The target was a cupin type-2 domain-containing protein from a Spirochaetota bacterium.

Target sequence: MYEHFVIRAWKERGELCEKPYKREIVPLFGPELRKVPEFNVNITYIDPFSRTQYHSHVIAELIWVLSGHGEVLMEKEKYALEPDTVLYVPKGVFHHIINNSPETMKLINVFAPGMNRAEQKKRVVTKDPPVEQGRD

Starting nanobody: QVQLQESGGGLVQAGGSLRLSCAASGNISSFYRVGWYRQAPGKEREFVAGIFDDDIDYADSVKGRFTISRDNAKNTVYLQMNSLKPEDTAVYYCAARRRHATKWYWGQGTQVTVSS

Predicted complex (target, then binder):
Amino acid sequence: MYEHFVIRAWKERGELCEKPYKREIVPLFGPELRKVPEFNVNITYIDPFSRTQYHSHVIAELIWVLSGHGEVLMEKEKYALEPDTVLYVPKGVFHHIINNSPETMKLINVFAPGMNRAEQKKRVVTKDPPVEQGRD
Amino acid sequence: QVQLQESGGGLVQAGGSLRLSCAASGNISSFYRVGWYRQAPGKEREFVAGIFDDDIDYADSVKGRFTISRDNAKNTVYLQMNSLKPEDTAVYYCAARRRHATKWYWGQGTQVTVSS
Repeated sequence: MYEHFVIRAWKERGELCEKPYKREIVPLFGPELRKVPEFNVNITYIDPFSRTQYHSHVIAELIWVLSGHGEVLMEKEKYALEPDTVLYVPKGVFHHIINNSPETMKLINVFAPGMNRAEQKKRVVTKDPPVEQGRD
Repeated sequence: QVQLQESGGGLVQAGGSLRLSCAASGNISSFYRVGWYRQAPGKEREFVAGIFDDDIDYADSVKGRFTISRDNAKNTVYLQMNSLKPEDTAVYYCAARRRHATKWYWGQGTQVTVSS
């Protein structure tokens, strides 16, 4: 009897994050959502020509690109993103994802271990991204 | 397939007003996200105003001066631009996305030029 663990994500209502950048976050699992203590799972939709904040968090994150193209900045290093790119963000590592295309970028975000969403939000550190980095 | 076509651009003096229209061909009554973007020469395209389900939002640079509206009967979206400034000079694009899709439909753009 596991029907409540099988989620049709396209039927879930998301939260619009308008500030500072346009994206939609659809929470699927977590300690407070469906009583899943091991991790938090979201889908993120990043609007065309939008991005995430340059931030770090106290728990590790796995990000899987389901569709779309863009780039990630991890600390001072940029990497291209395309479908089925998977990246691991260690706790405390600053990063942001940039959608520089005319299409929505769709991601799965997994945070581990699971954390109360309000507590996680309080522990996010945000700063201005580096203006430009030299090449190796 | 849906096609979007902008109109209403032109040359206007600073402080003036323009109203942009975005007409859609085909059935777009179910658009989930619809709005306006703009691109000035040598700059990246940026969000201006949008209707997201039941919510409306504006870029900070246009809030209070621009108003987005939608007429579903005419399959048309409008952008009323008041108190125009030279920095509003750009090609303005209408854009829309259906619920659950990642593909966006884009118009060809209409030029807005604001002289001082």

The site combined loops around target D47 and E103, a helix bearing W10, and strands carrying L16, E24 and F49. Numbering is sequential along each chain, not by antibody convention, and residues belong to the binder unless marked as the target's. All structures and outcomes here came from a structural model and are plausible predictions, not measurements.

## Mutant 1

D57->N + T102->I scored below the parent, the starting nanobody. Neutral N57 still touched target K22 but lost the salt bridge. I102 stayed against target T104 and K106 without the backbone hydrogen bond to the former, and Y32 lost its bond to target E24. Any of these polar losses may have mattered.

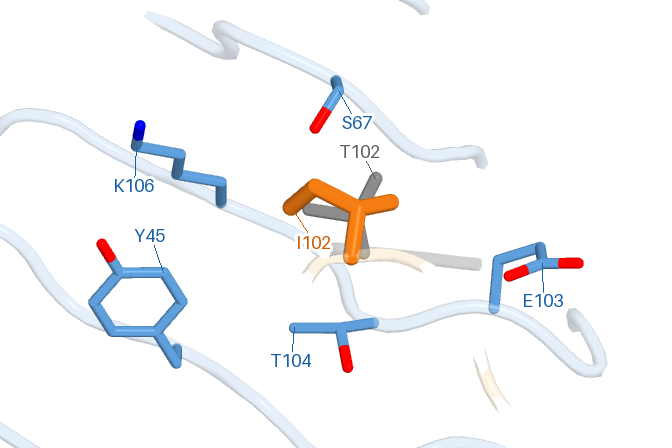
T102->I near target T104 and K106, with the old side chain gray, the new one orange and target residues blue. These views use one predicted model apiece and draw its polar contacts as dashes; the text goes by what most predictions agree on, which may be fewer bonds.

## Mutant 2

With F52->E + D57->K, predicted affinity decreased. E52 exchanged nonpolar contact with target L16 for a salt bridge to target K22, while K57 left that lysine for target E18. Both new charges found partners, apparently without making up for the original arrangement.

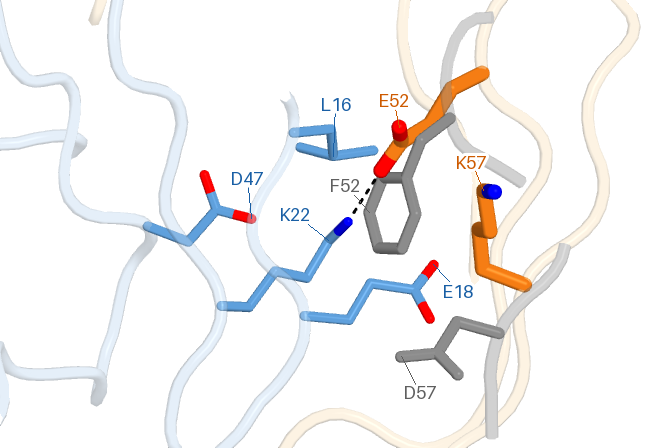
F52->E + D57->K beside target L16, E18 and K22.

## Mutant 3

F52->Y + H100->F scored about level with the parent and was not kept. Y52 left target L16 for target K22 and hydrogen-bonded to target D47. F100 still lay against target W10, but its nonpolar ring could not bond to the backbone. R33 gained a salt bridge to target E24, so gains and losses may have cancelled.

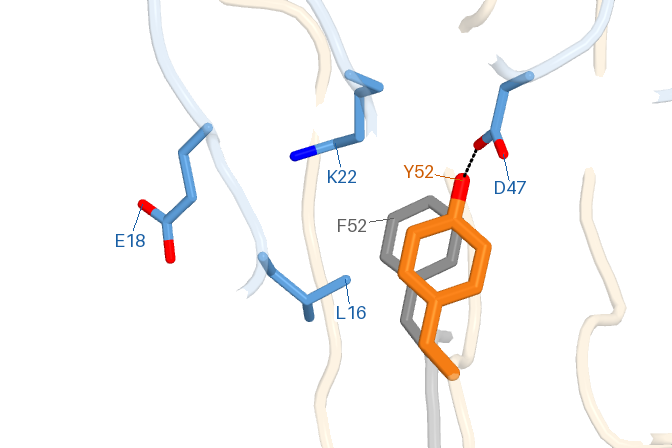
F52->Y among target L16, K22 and D47.

## Mutant 4

R33->L + W104->H greatly underperformed in silico. R33 had paired with target D47, while W104 had covered target P48 and hydrogen-bonded to target E103 and T104. The mutant could not be placed reliably, leaving the effects of the lost charge and the smaller ring unresolved.

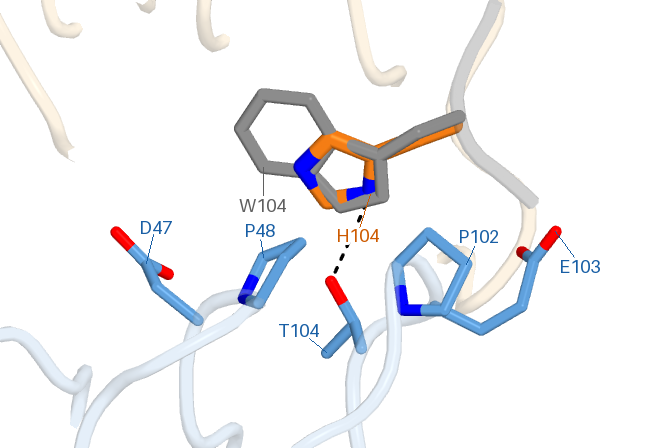
W104->H near target P48, E103 and T104.

## Mutant 5

Predicted affinity increased with F52->L + D55->N, which became the parent. The smaller leucine preserved hydrophobic contact with target L16, which D55 had only grazed, and N55 had no stable partner. R33 gained a salt bridge to target E18, while Y32 lost its bond to target E24. Removing a negative charge near an acidic patch may have helped, but neither mutation was tested alone.

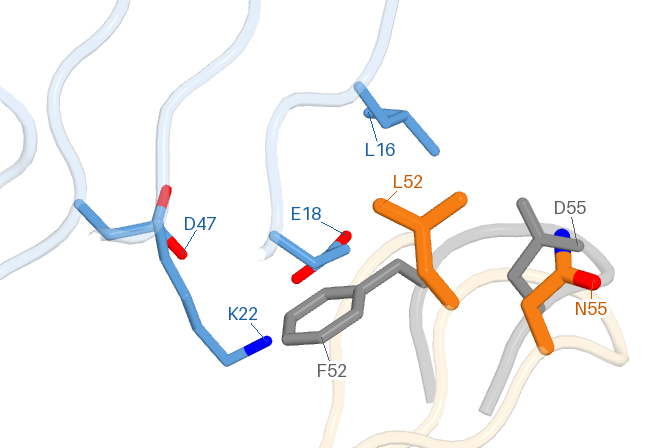
F52->L + D55->N beside target L16 and E18.

## Mutant 6

L52->I + A59->K left predicted affinity essentially unchanged, and the parent stayed. Isoleucine met target L16 as leucine had. A59 had brushed target K19, and K59 made no lasting contact. R33 no longer sat near the like-charged target K22, with no evident net benefit.

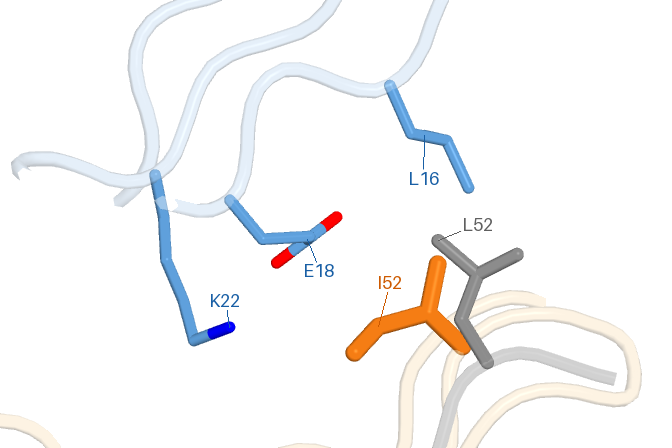
L52->I next to target L16.

## Mutant 7

R33->Y + D57->E underperformed the parent in silico. Uncharged Y33 gave up salt bridges to target E18 and D47 and found no replacement. The longer E57 still paired with target K22 but no longer with target K19. A thinner charge network probably explained the decline.

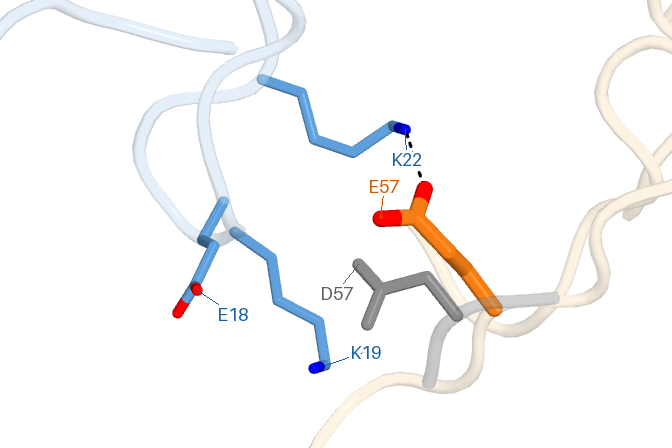
D57->E near target E18, K19 and K22.

## Mutant 8

T102->V + W104->F scored far below the parent. No dependable binding geometry emerged. In the parent, both positions had hydrogen-bonded to target T104, with T102 using its backbone. Phenylalanine lacks tryptophan's ring NH and some of its surface, and valine lacks threonine's hydroxyl, so either could have loosened this anchor.

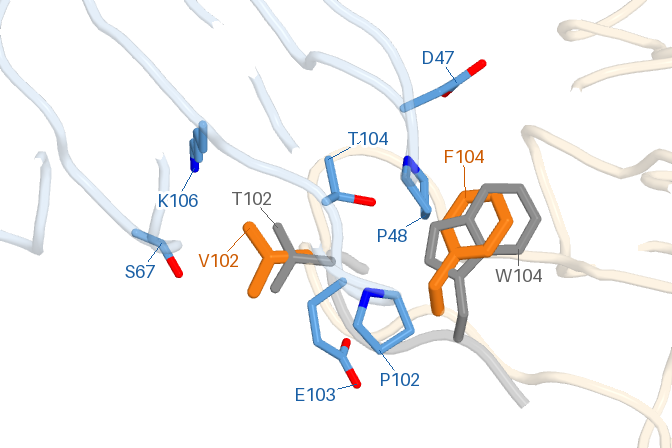
T102->V + W104->F around target P48, E103 and T104.

## Mutant 9

K103->H + W104->N outperformed the parent in silico and replaced it. K103 had hardly reached target E103, whereas H103 rested against it and formed a hydrogen bond. N104 kept contact with target P48 and the bonds to target E103 and T104, its amide perhaps standing in for the ring NH. Elsewhere, Y32 regained its bond to target E24, and R33 lost its bridge to target E18.

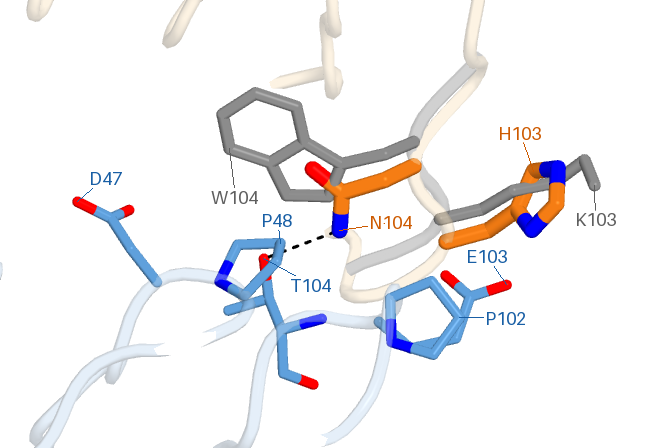
K103->H + W104->N beside target P48, E103 and T104.

## Mutant 10

Predicted affinity decreased sharply with H103->K + N104->Y. Lysine lost histidine's bond to target E103. Y104 still touched target T104, but its side chain bonded to target D47 instead. This sequence differed from mutant 5 only at position 104 and trailed mutant 9 by more, suggesting that tyrosine suited the position less than tryptophan.

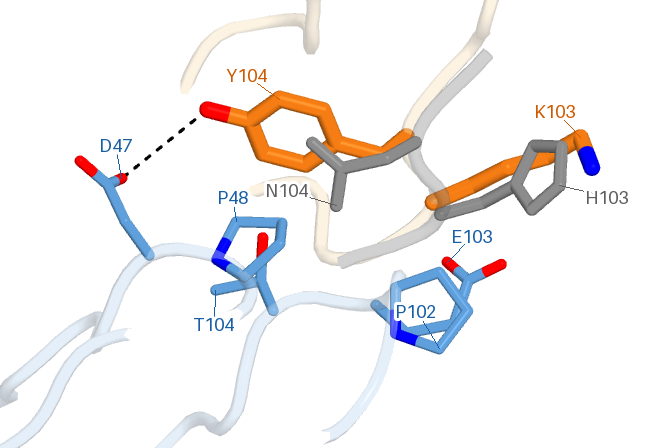
H103->K + N104->Y near target D47, E103 and T104.

## Mutant 11

L52->A + N104->W scored above the parent and was carried forward. The restored tryptophan kept asparagine's hydrogen bonds and added packing against target E103, now alongside H103. A52 only skimmed target L16, where leucine had leaned on target L16 and E24, and R33 recovered its bridge to target E18. The broader ring, the room left by alanine, or both may have contributed.

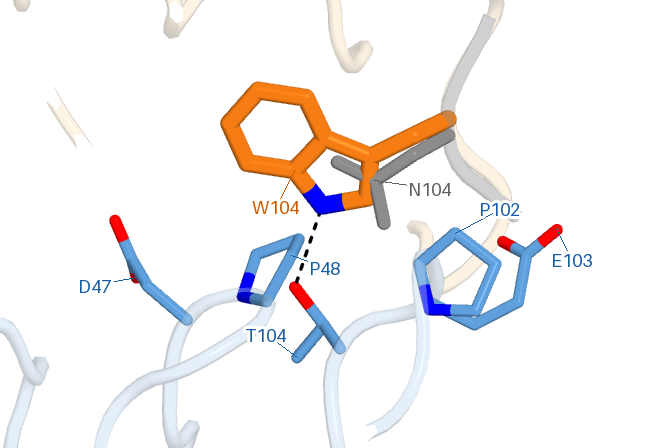
N104->W against target P48, E103 and T104.

## Mutant 12

Y32->R + H100->R underperformed in silico. Y32 had been only marginally engaged, and both arginines now formed salt bridges to target E24. R100 stayed against target W10 but bonded to the backbone of target E12 instead, and N55 lost its bond to target E18. Two long cations sharing one acid may have been a poor exchange.

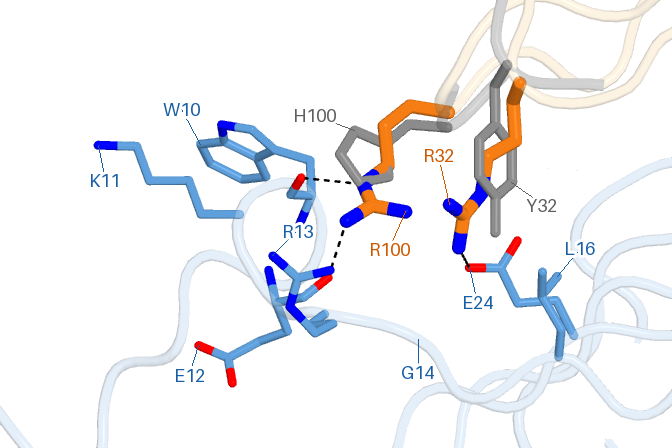
Y32->R + H100->R among target W10, E12 and E24.

## Mutant 13

With T102->S + W104->F, predicted affinity decreased steeply. The parent's contacts with target P48, E103 and T104 gave way to an uncertain placement. Serine retained a hydroxyl, yet the result resembled mutant 8, pointing toward the phenylalanine they shared.

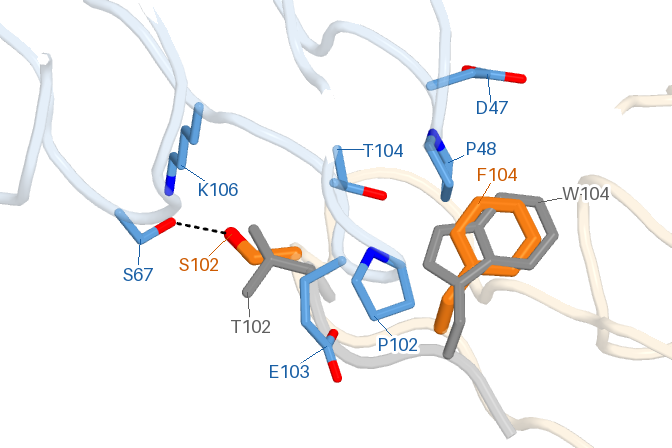
T102->S + W104->F near target P48, T104 and K106.

## Mutant 14

A101->G + H103->K scored below the parent. Neither alanine nor glycine steadily touched the target, while lysine surrendered histidine's packing and hydrogen bond at target E103. That loss was a likely cause, although glycine may also have made CDR3 too flexible.

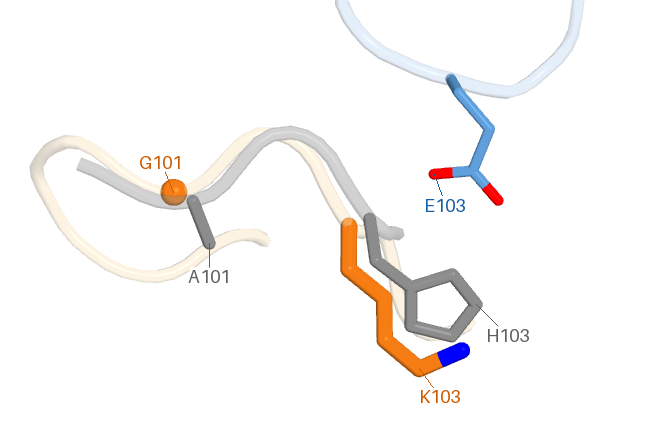
A101->G + H103->K with target E103.

## Mutant 15

Y32->Q + H103->K decreased predicted affinity. Glutamine, like tyrosine, only grazed target L16 and E24, and lysine again lost the bond to target E103. H100 also shifted its packing from target W10 to target Y45, and N55 lost its bond to target E18, so the cost may have been shared.

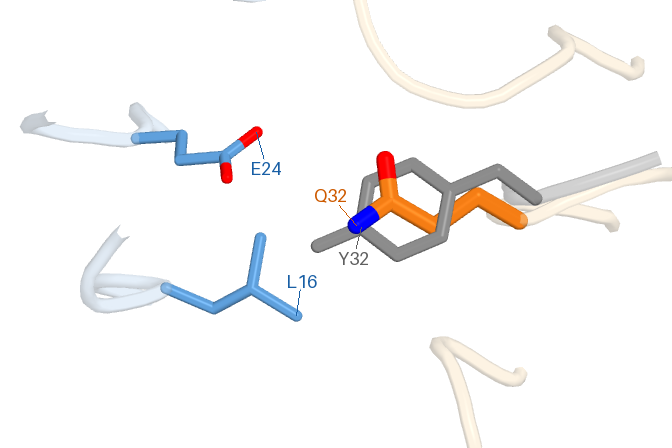
Y32->Q beside target L16 and E24.

## Mutant 16

T102->V + H103->K underperformed the parent in silico. Valine, similar in shape to threonine, preserved the backbone bond and the packing at target T104 and K106. The evident loss was histidine's hold on target E103. Valine's intact contacts also made it the less likely culprit in mutant 8.

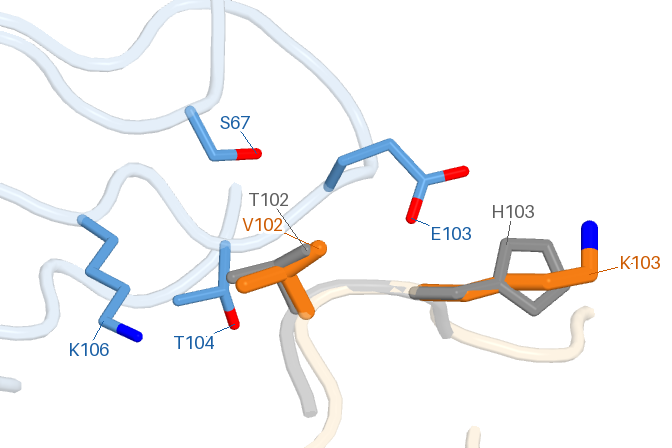
T102->V + H103->K near target E103, T104 and K106.

## Mutant 17

Y32->V + R97->M scored far below the parent. Methionine could not reproduce arginine's salt bridge to target E24 and merely brushed target T104, while valine lost tyrosine's faint contacts. R33, N55 and D57 each lost an interaction with target E18, suggesting a wider disturbance of the charged patch.

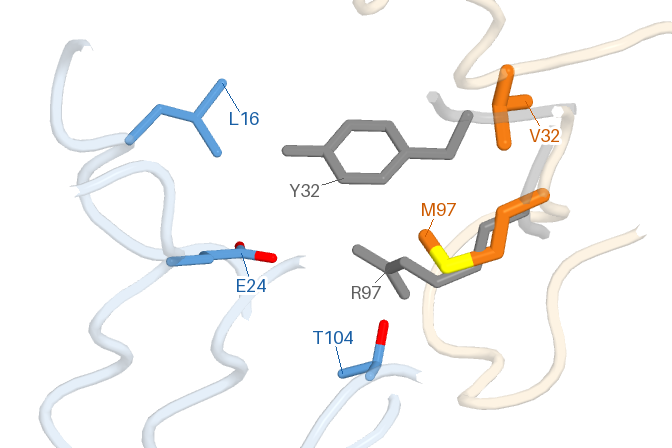
Y32->V + R97->M around target L16, E24 and T104.

## Final design and lessons

Mutant 11 was the best design and scored far above the start, carrying F52->A + D55->N + K103->H.

Final sequence: QVQLQESGGGLVQAGGSLRLSCAASGNISSFYRVGWYRQAPGKEREFVAGIADDNIDYADSVKGRFTISRDNAKNTVYLQMNSLKPEDTAVYYCAARRRHATHWYWGQGTQVTVSS

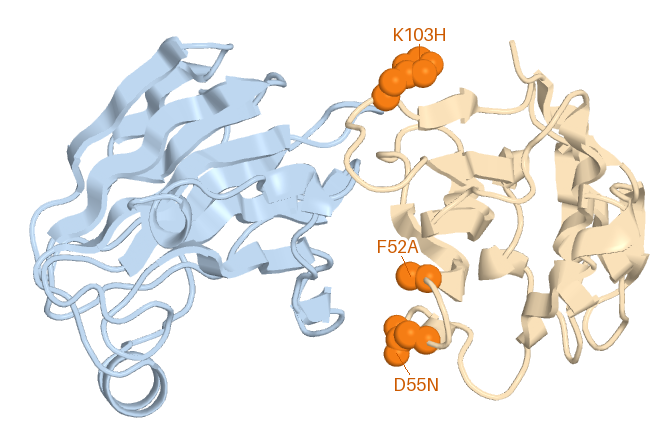
The final complex, with the target pale blue, the binder pale orange and the side chains from F52->A + D55->N + K103->H as orange spheres.

The predictions favored a CDR3 fastened to target E103 and T104 by the T102 backbone, histidine at 103, and a residue at 104 that both covered target P48 and hydrogen-bonded to target T104. Tryptophan and asparagine met that need. H100 bonded to the backbone of target W10, and the unmutated framework residues Y37, R45 and W106 covered target F49.

They also favored complementary charges: R33 facing target E18 and D47, R97 facing target E24, and D57 facing target K19 and K22. Position 52 accommodated smaller nonpolar side chains, alongside a neutral amide at 55.

The changes to avoid were phenylalanine, tyrosine or histidine at 104, a return to lysine at 103, paired arginines at 32 and 100, and loss of the charges at 33, 57 or 97. Because every mutant carried two mutations, these individual preferences remain inferences.